The target was a DUF192 domain-containing protein.

Target sequence: MKLRAVTVFTTFLLTLQTPALAAGCHPDRALFHGRGAPVEIAVEIADTEAERAQGLMFRRDLPSGQGMLFIYESPQPVEFWMRNTLIPLDMIFIDARGEVRHVHPMAQPLDETGIPGAAPGDAAPERLMVLEVRGGDAARLGIFPGMALSHPALPQDQALAPCD

Starting binder sequence: SFAEMLAEIIKEIEMFQRIAAEFEASQARQRAAVAAGLGGTGSDGGGNFSSPSPESIAEQRREFEQFMAQELADLEEDMRDAEEELARELAQ

The two are predicted to dock like this:
């Protein structure tokens, strides 16, 4: 059993904070609203084709409460896999309104089977965003279908939980 | 203890051998798909899922090599720590 600080200690660099009052939204945070207190996930963004294709490949660790938010240019059906992915992940599929539409828990390392972003029979299978978190974190932190995401990359005029 | 440290090092080596084998098998499948005209530039997936292309296959290999270089460096440090522990135990 090793206690390595097996981490990319990149950046909790305090980026320049804007002088504007911090809104409830920030690009590096995903805020999920439901019946209880909101759930906050610190996120890395994958919003280019190359970043989305690479995703979390070869990561040995992803701390609890952190994730990668995949953002598409427009709503579309999506399919994910665990190619070259070494840790278990939960996949949280989010539509253009920010609604969590489907959660695929505990995707297994190195499994190249495609994982659809929509459950069978979903008449609206399009997704704008996908959040990947450590396997088990969706349930542990309380992220479930029907919750609403606040994030600045959502179209704000359609968002169920708009940024202020 | 040295014995515990050595056991963990062996487990890590075995894990890396499995990762490397799976990586090469995946690379071979992707190259075969591209050669058969089943790969391409059009991707229907996002995130981790995309159709293979020569460019994505090469990028995956660069990332794999960076990963293995880091893991080898970490393994060398673990080996040094185990050697120091053995020296401490033999000095007792």
């Amino acid at each position: 059993m090793k206690l390595r600080a097996v981490t990319v200690f990149t950046t909790f660099l305090l980026t320049l904070q804007t002088p504007a009052l911090a809104a409830g939204c920030h690009p590096d945070r995903a805020l999920f609203h439901g019946r209880g207190a909101p759930v906050e996930i610190a996120v890395e963004i994958a919003d280019t084709e190359a970043e989305r294709a690479q995703g979390l490949m070869f990561r040995r660790d992803l701390p609890s409460g952190q994730g990668m938010l995949f953002i598409y240019e427009s709503p579309q059906p999506v399919e994910f896999w665990m190619r070259n992915t070494l840790i278990p992940l939960d996949m949280i599929f989010i539509d253009a309104r920010g609604e969590v539409r489907h959660v695929h828990p505990m995707a297994q390392p190195l499994d190249e089977t495609g994982i659809p972003g929509a459950a069978p029979g979903d008449a609206a299978p399009e997704r704008l965003m996908v959040l990947e978190v450590r396997g088990g974190d969706a349930a542990r932190l309380g992220i479930f279908p029907g919750m609403a995401l606040s994030h600045p990359a959502l179209p704000q005029d359609q968002a169920l939980a708009p940024c202020d | 203890s040295f014995a515990e440290m050595l056991a963990e090092i062996i487990k890590e080596i075995e894990m890396f051998q499995r990762i490397a084998a799976e990586f090469e098998a995946s690379q071979a499948r992707q190259r075969a798909a591209v050669a058969a005209g089943l790969g391409g530039t059009g991707s229907d997936g996002g995130g981790n899922f995309s159709s293979p292309s020569p460019e994505s296959i090469a990028e995956q290999r660069r990332e794999f090599e960076q990963f293995m270089a880091q893991e080898l460096a970490d393994l060398e440090e673990d080996m040094r720590d185990a050697e120091e522990e053995l020296a401490r135990e033999l000095a007792q």

All structures and outcomes described here are model predictions, and none was tested by experiment.

## Variant 1: F23L and D78E

With F23L and D78E, the binder was predicted to bind far more loosely than the starting design, which remained the parent sequence for the next edits. Binder F23, in the first helix, had rested against target F58 and N84, while binder D78, in the second, had formed a salt bridge with target R4. The variant could not be placed reliably on the target. Leucine may have been a poor substitute for a broad aromatic face, but neither edit was tried alone.

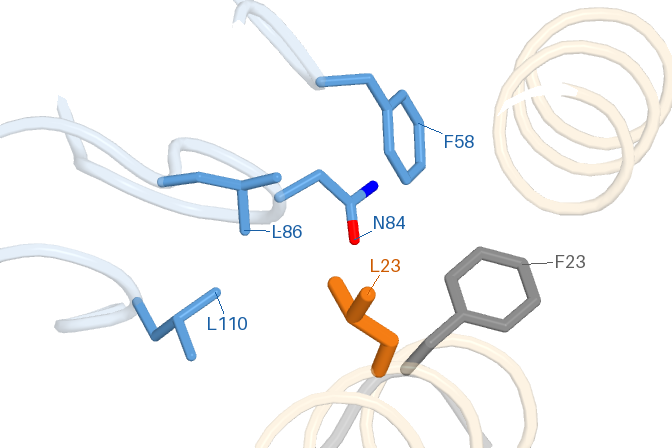
F23L beside target F58, N84, L86 and L110, with the old side chain gray, the new one orange and target residues blue. Dashes in these pictures mark polar contacts in a single prediction; the text goes by what most predictions agree on, which may be fewer bonds.

## Variant 2: G47D, F49Y and D78E

When the binder took on G47D, F49Y and D78E, its predicted engagement was severely impaired, leaving no dependable pose. In the binder's loop, the G47 backbone had hydrogen-bonded to target R52 and Y72, and F49 had nestled among target E79, F80, W81 and G114. Aspartate may have restricted the backbone, or the tyrosine hydroxyl may have fitted poorly. D78E again altered a partner of target R4.

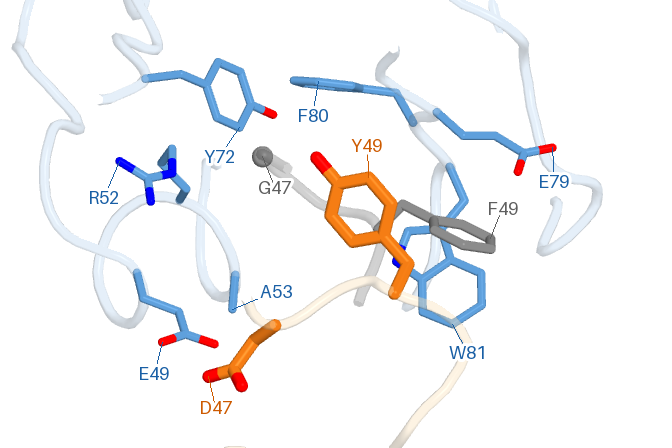
G47D and F49Y overlaid on the parent pose, near target R52, Y72, E79, F80 and W81.

## Variant 3: Q30A, G46S and F49H

Modeling suggested that Q30A, G46S and F49H greatly loosened binding. Binder Q30 had leaned on target R83 and hydrogen-bonded to it, and the backbone of binder G46 had bonded to target Y72. No convincing complex emerged. Alanine lacks glutamine's amide, and histidine is smaller and more polar than phenylalanine, so several contacts could have suffered together.

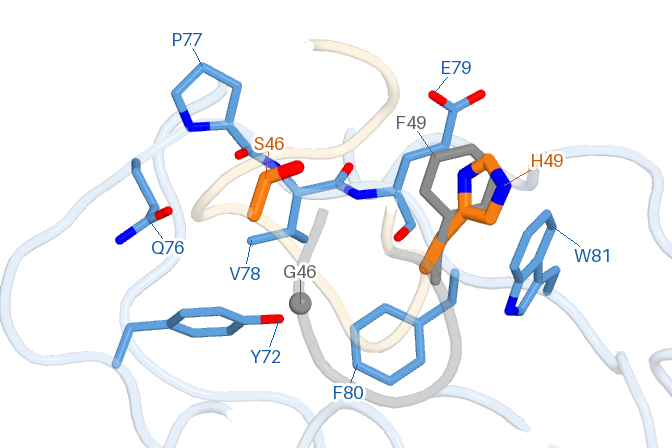
G46S and F49H overlaid on the parent pose, near target Y72, E79, F80 and W81.

## Variant 4: F16Q and Q30D

Under F16Q and Q30D, predicted binding was impaired. Binder F16 had lain against target R60, which glutamine only grazed. Binder D30 gained a salt bridge to target R83, but that arginine now also lay near the like charge of binder R29. Hydrogen bonds from binder S26 to target E112 and from binder Q60 to target N84 disappeared, as did the packing of binder F23 against N84. The new ion pair apparently did not repay these costs.

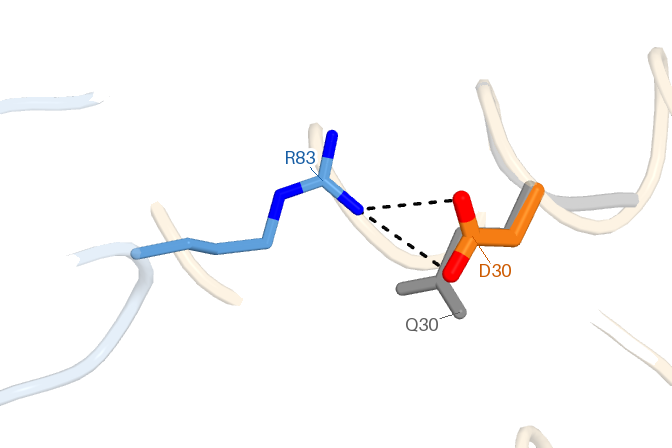
Q30D beside target R83, with the parent binder overlaid on the new pose.

## Variant 5: F23D, R29H and G46Y

Computed affinity after F23D, R29H and G46Y stood far below that of the parent sequence, and the binding geometry was uncertain. F23D put a charge where a ring had met target F58. Histidine, short and mostly neutral, was unlikely to keep the salt bridge from binder R29 to target E112, and tyrosine may have crowded the loop near target Y72.

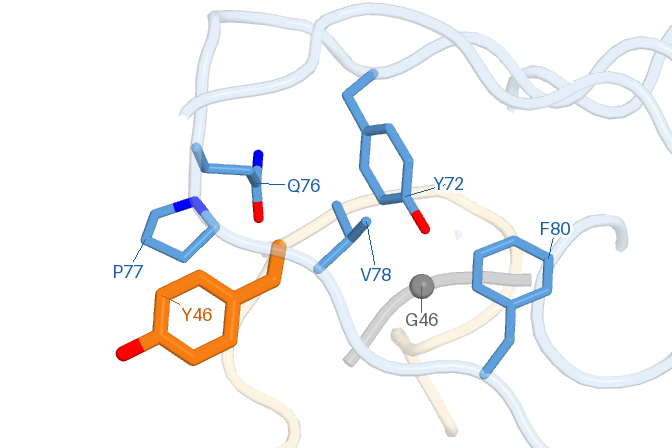
G46Y overlaid on the parent pose, near target Y72, Q76, P77, V78 and F80.

## Variant 6: F16W, T41R and D74R

The variant carrying F16W, T41R and D74R was predicted to be a much looser binder, with no trustworthy placement. Binder D74 had paired with target R4, so reversing its charge plausibly introduced repulsion. The larger ring beside target R60 could also have contributed, as could the new charge at binder position 41, where threonine had made no lasting contact.

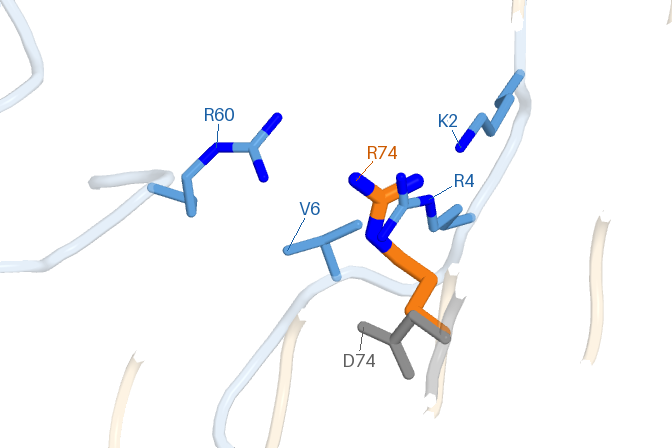
D74R overlaid on the parent pose, near target K2, R4, V6 and R60.

## Variant 7: R29A, G46P and F49L

Once the binder acquired R29A, G46P and F49L, its expected engagement fell sharply. No reliable structure showed the new contacts. Alanine removed the charge that had paired with target E112, proline constrained a backbone that had bonded to target Y72, and leucine replaced the ring beside target F80 and W81. Any of these could have accounted for the decline.

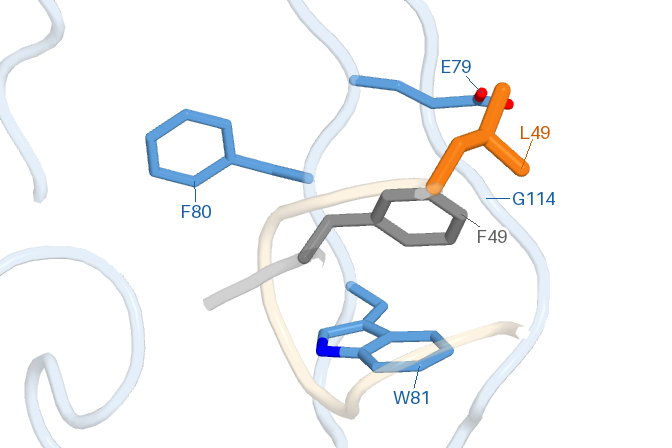
F49L overlaid on the parent pose, among target E79, F80, W81 and G114.

## Variant 8: E8I, F67Y and E71Q

The model indicated that E8I, F67Y and E71Q weakened binding greatly, and it settled on no clear pose. Binder E8 had touched target M1, binder F67 had fitted against target F58, R60 and L86, and binder E71 had formed salt bridges with target R4 and R60. Neutralizing that glutamate and adding a hydroxyl to a largely nonpolar contact were both plausible costs.

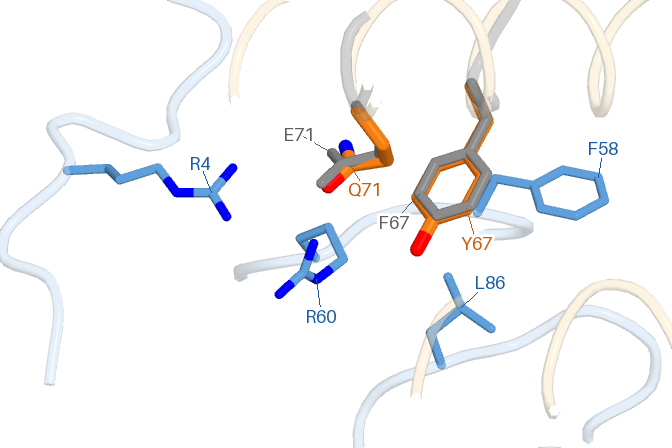
F67Y and E71Q overlaid on the parent pose, near target R4, F58, R60 and L86.

## Variant 9: E8D, R18K and E63L

Predicted binding under E8D, R18K and E63L was improved, and this variant became the parent sequence. Binder E63, in the second helix, had hydrogen-bonded to target Q54 while lying against target F58. Leucine gave up the bond and packed against both, perhaps suiting the aromatic neighbor better than a carboxylate had.

Neither D8 nor K18 of the binder made steady target contact, although their contributions could not be excluded. The pose also shifted, loosening binder F16 from target R60 and breaking the salt bridge between binder D74 and target R4.

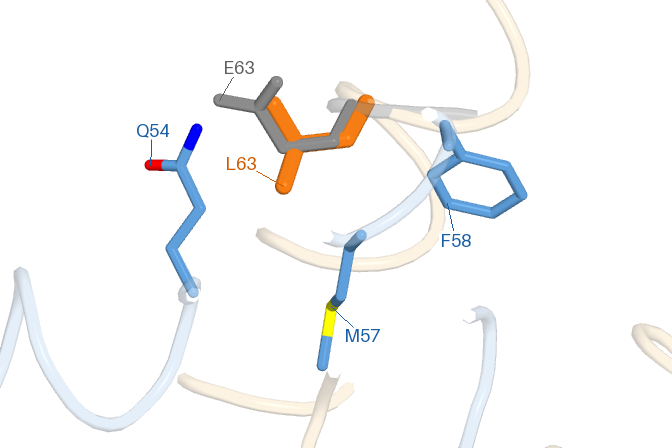
E63L beside target Q54, M57 and F58.

## Variant 10: Q30Y and D44I

After Q30Y and D44I, predicted affinity lay far below that of the new parent sequence. In a shifted pose, binder Y30 packed against target W81 and R83 but lost glutamine's hydrogen bond, while binder S26 and Q27 gained bonds to that arginine. Binder D44 had skimmed a patch including target R52 and R83, whereas isoleucine found no steady partner. Losing an acid near these arginines may have mattered, but the contacts did not readily explain so large a drop.

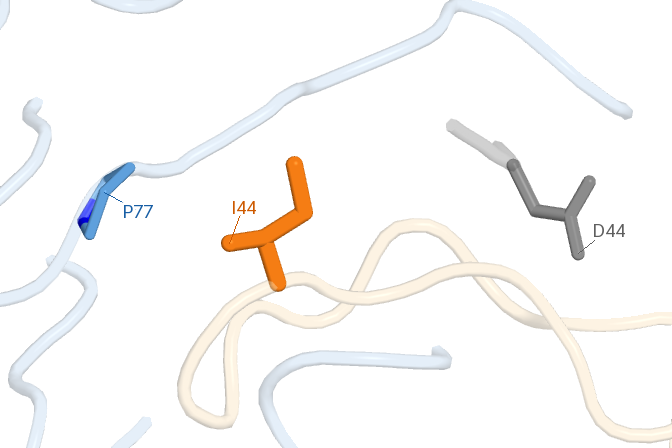
D44I near target P77, with the parent binder overlaid on the new pose.

## Variant 11: F23D, R29A and L63R

With F23D, R29A and L63R, the binder was expected to hold far more loosely, and its position on the target was unresolved. Binder F23 and L63 had both offered nonpolar surfaces to target F58, and both were now charged. That probably disfavored covering the target's ring, while R29A removed the salt bridge to target E112.

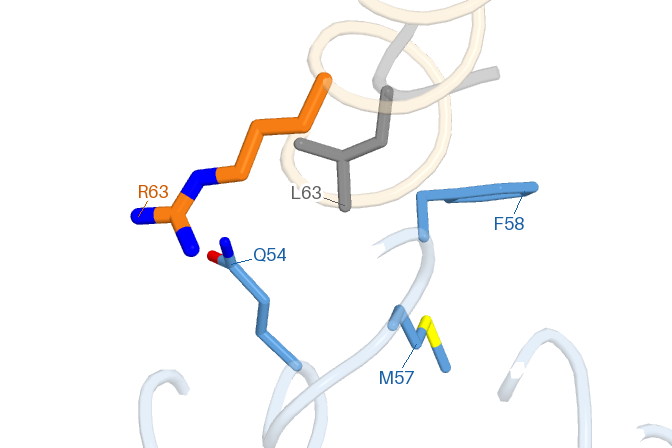
L63R overlaid on the parent pose, near target Q54, M57 and F58.

## Variant 12: S43H and S50W

When the binder took on S43H and S50W, its predicted engagement was roughly preserved, and the parent sequence was kept. Neither loop serine had made persistent target contact, and H43 made none either. Binder W50 reached target A53, and the shifted pose added packing between binder N48 and target W81 and between binder E71 and target R60. The extra contact brought no evident advantage.

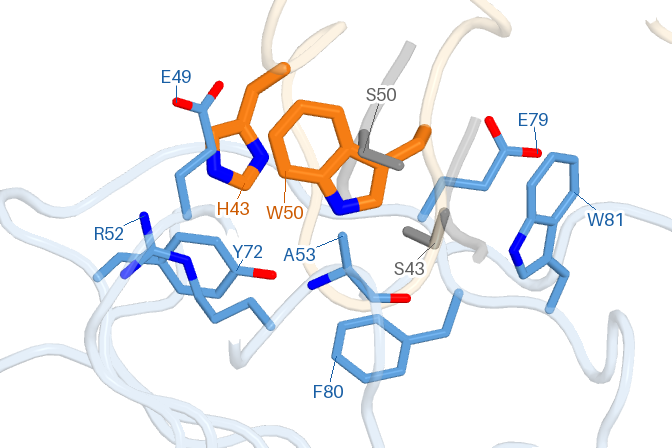
S43H and S50W, shown with target R52, A53, Y72 and W81.

## Variant 13: F16W, G45M and N48D

The modeled complex suggested that F16W, G45M and N48D left binding about unchanged, and they were not carried forward. Binder F16 and G45 had only brushed the target, and their larger replacements found no stable contact. Binder N48 had bonded to the backbone of target R52 and packed against target R52 and F70, whereas aspartate made only glancing contacts. The pose moved, which may have offset that loss.

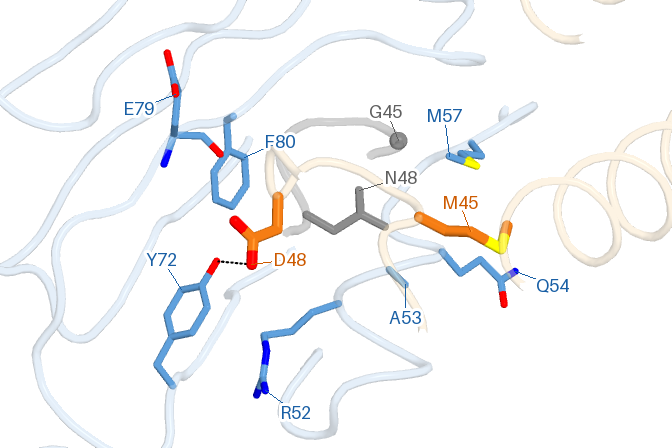
G45M and N48D, shown with target R52, A53, Q54, Y72, E79 and F80.

## Variant 14: S26V, R29L and G46I

Under S26V, R29L and G46I, computed binding was severely impaired, with no credible complex. Binder S26 and R29 had held target E112 through a hydrogen bond and a salt bridge, neither of which hydrocarbon side chains could supply. Binder G46 had made only light contacts in this parent sequence, but a branched residue could still have distorted the loop.

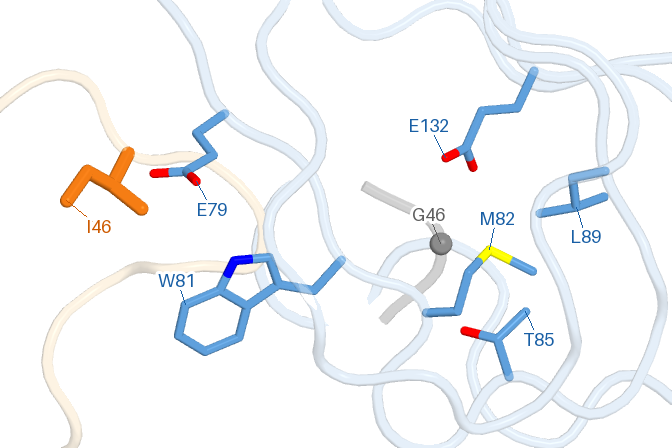
G46I overlaid on the parent pose, near target E79, W81, T85 and E132.

## Variant 15: M15Y and F16L

Predicted affinity after M15Y and F16L stood above that of the parent sequence, and both edits were carried forward. Binder Y15, in the first helix, lay against target R60 as methionine had, while binder L16, like phenylalanine, scarcely reached it. An aromatic face can interact favorably with arginine, which offered one explanation. However, the edits were not separated, and the pose also shifted, bringing binder N48 against target W81.

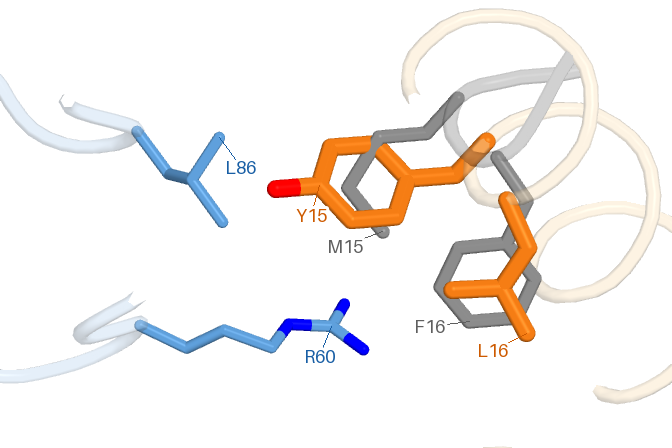
M15Y and F16L beside target R60 and L86.

## Variant 16: G47P and L63M

The variant with G47P and L63M was predicted to bind on par with the parent sequence, which was retained. Binder M63 kept leucine's contacts with target Q54 and F58 and added target M57. In the binder's loop, position 47 lost its backbone hydrogen bond to target Y72, and N48 lost its backbone bond to target W81. Gains and losses may have canceled, or each may have been small.

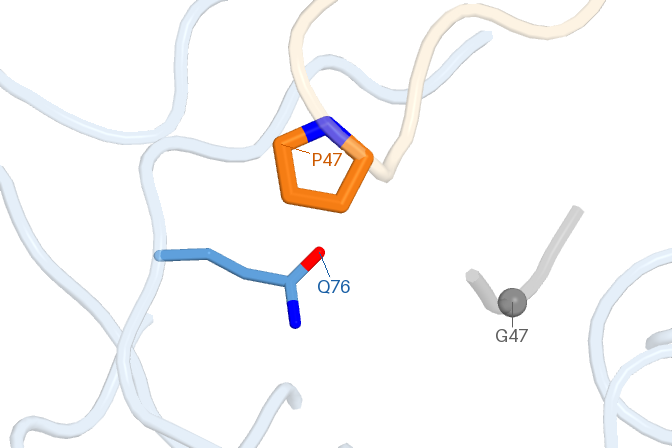
G47P near target Q76, with the parent binder overlaid on the new pose.

## What the predictions favored

The best design was variant 15, which carried E8D, M15Y, F16L, R18K and E63L. It was predicted to bind far better than the starting sequence, with a confidently modeled interface.

Final binder sequence: SFAEMLADIIKEIEYLQKIAAEFEASQARQRAAVAAGLGGTGSDGGGNFSSPSPESIAEQRRLFEQFMAQELADLEEDMRDAEEELARELAQ

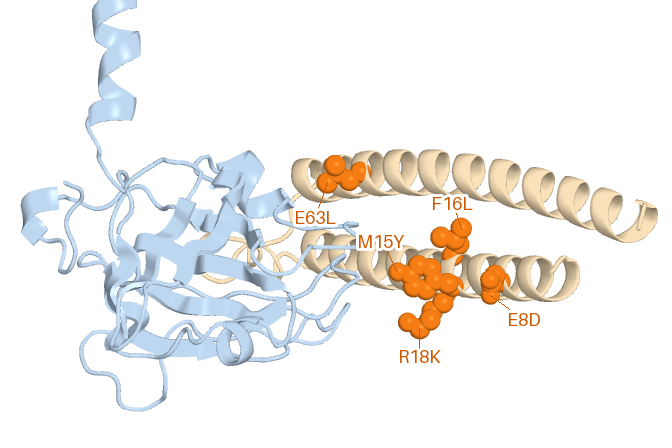
The final complex, with the target pale blue, the binder pale orange and side chains that differ from the start as orange spheres.

The predictions favored nonpolar cover for target F58 and L86, supplied by binder I19, F23, L63, F64 and F67. At binder position 63, variants with leucine or methionine fared best. Target R60 was met by aromatic binder residues, Y15 and F67, and acidic ones, E12 and E71. The early salt bridges to target R4 were absent from the final interface.

The favored polar partners were binder S26 and R29 for target E112, binder Q30 for target R83, and binder Q60 for target N84. The binder's loop kept glycine at position 46 and set F49 against target E79, F80, W81 and G114. Binder positions 43, 45, 47, 48 and 50 accepted the substitutions tried with little net change, apart from the variant containing G47D.

Because edits came in groups, the cautions applied to combinations. The predictions disfavored variants that added charge beside target F58, replaced binder F23, Q30, G46 or F49, removed the partners of target E112, or stripped the acid from binder position 44, 71 or 74. An added contact was not by itself enough to improve predicted binding.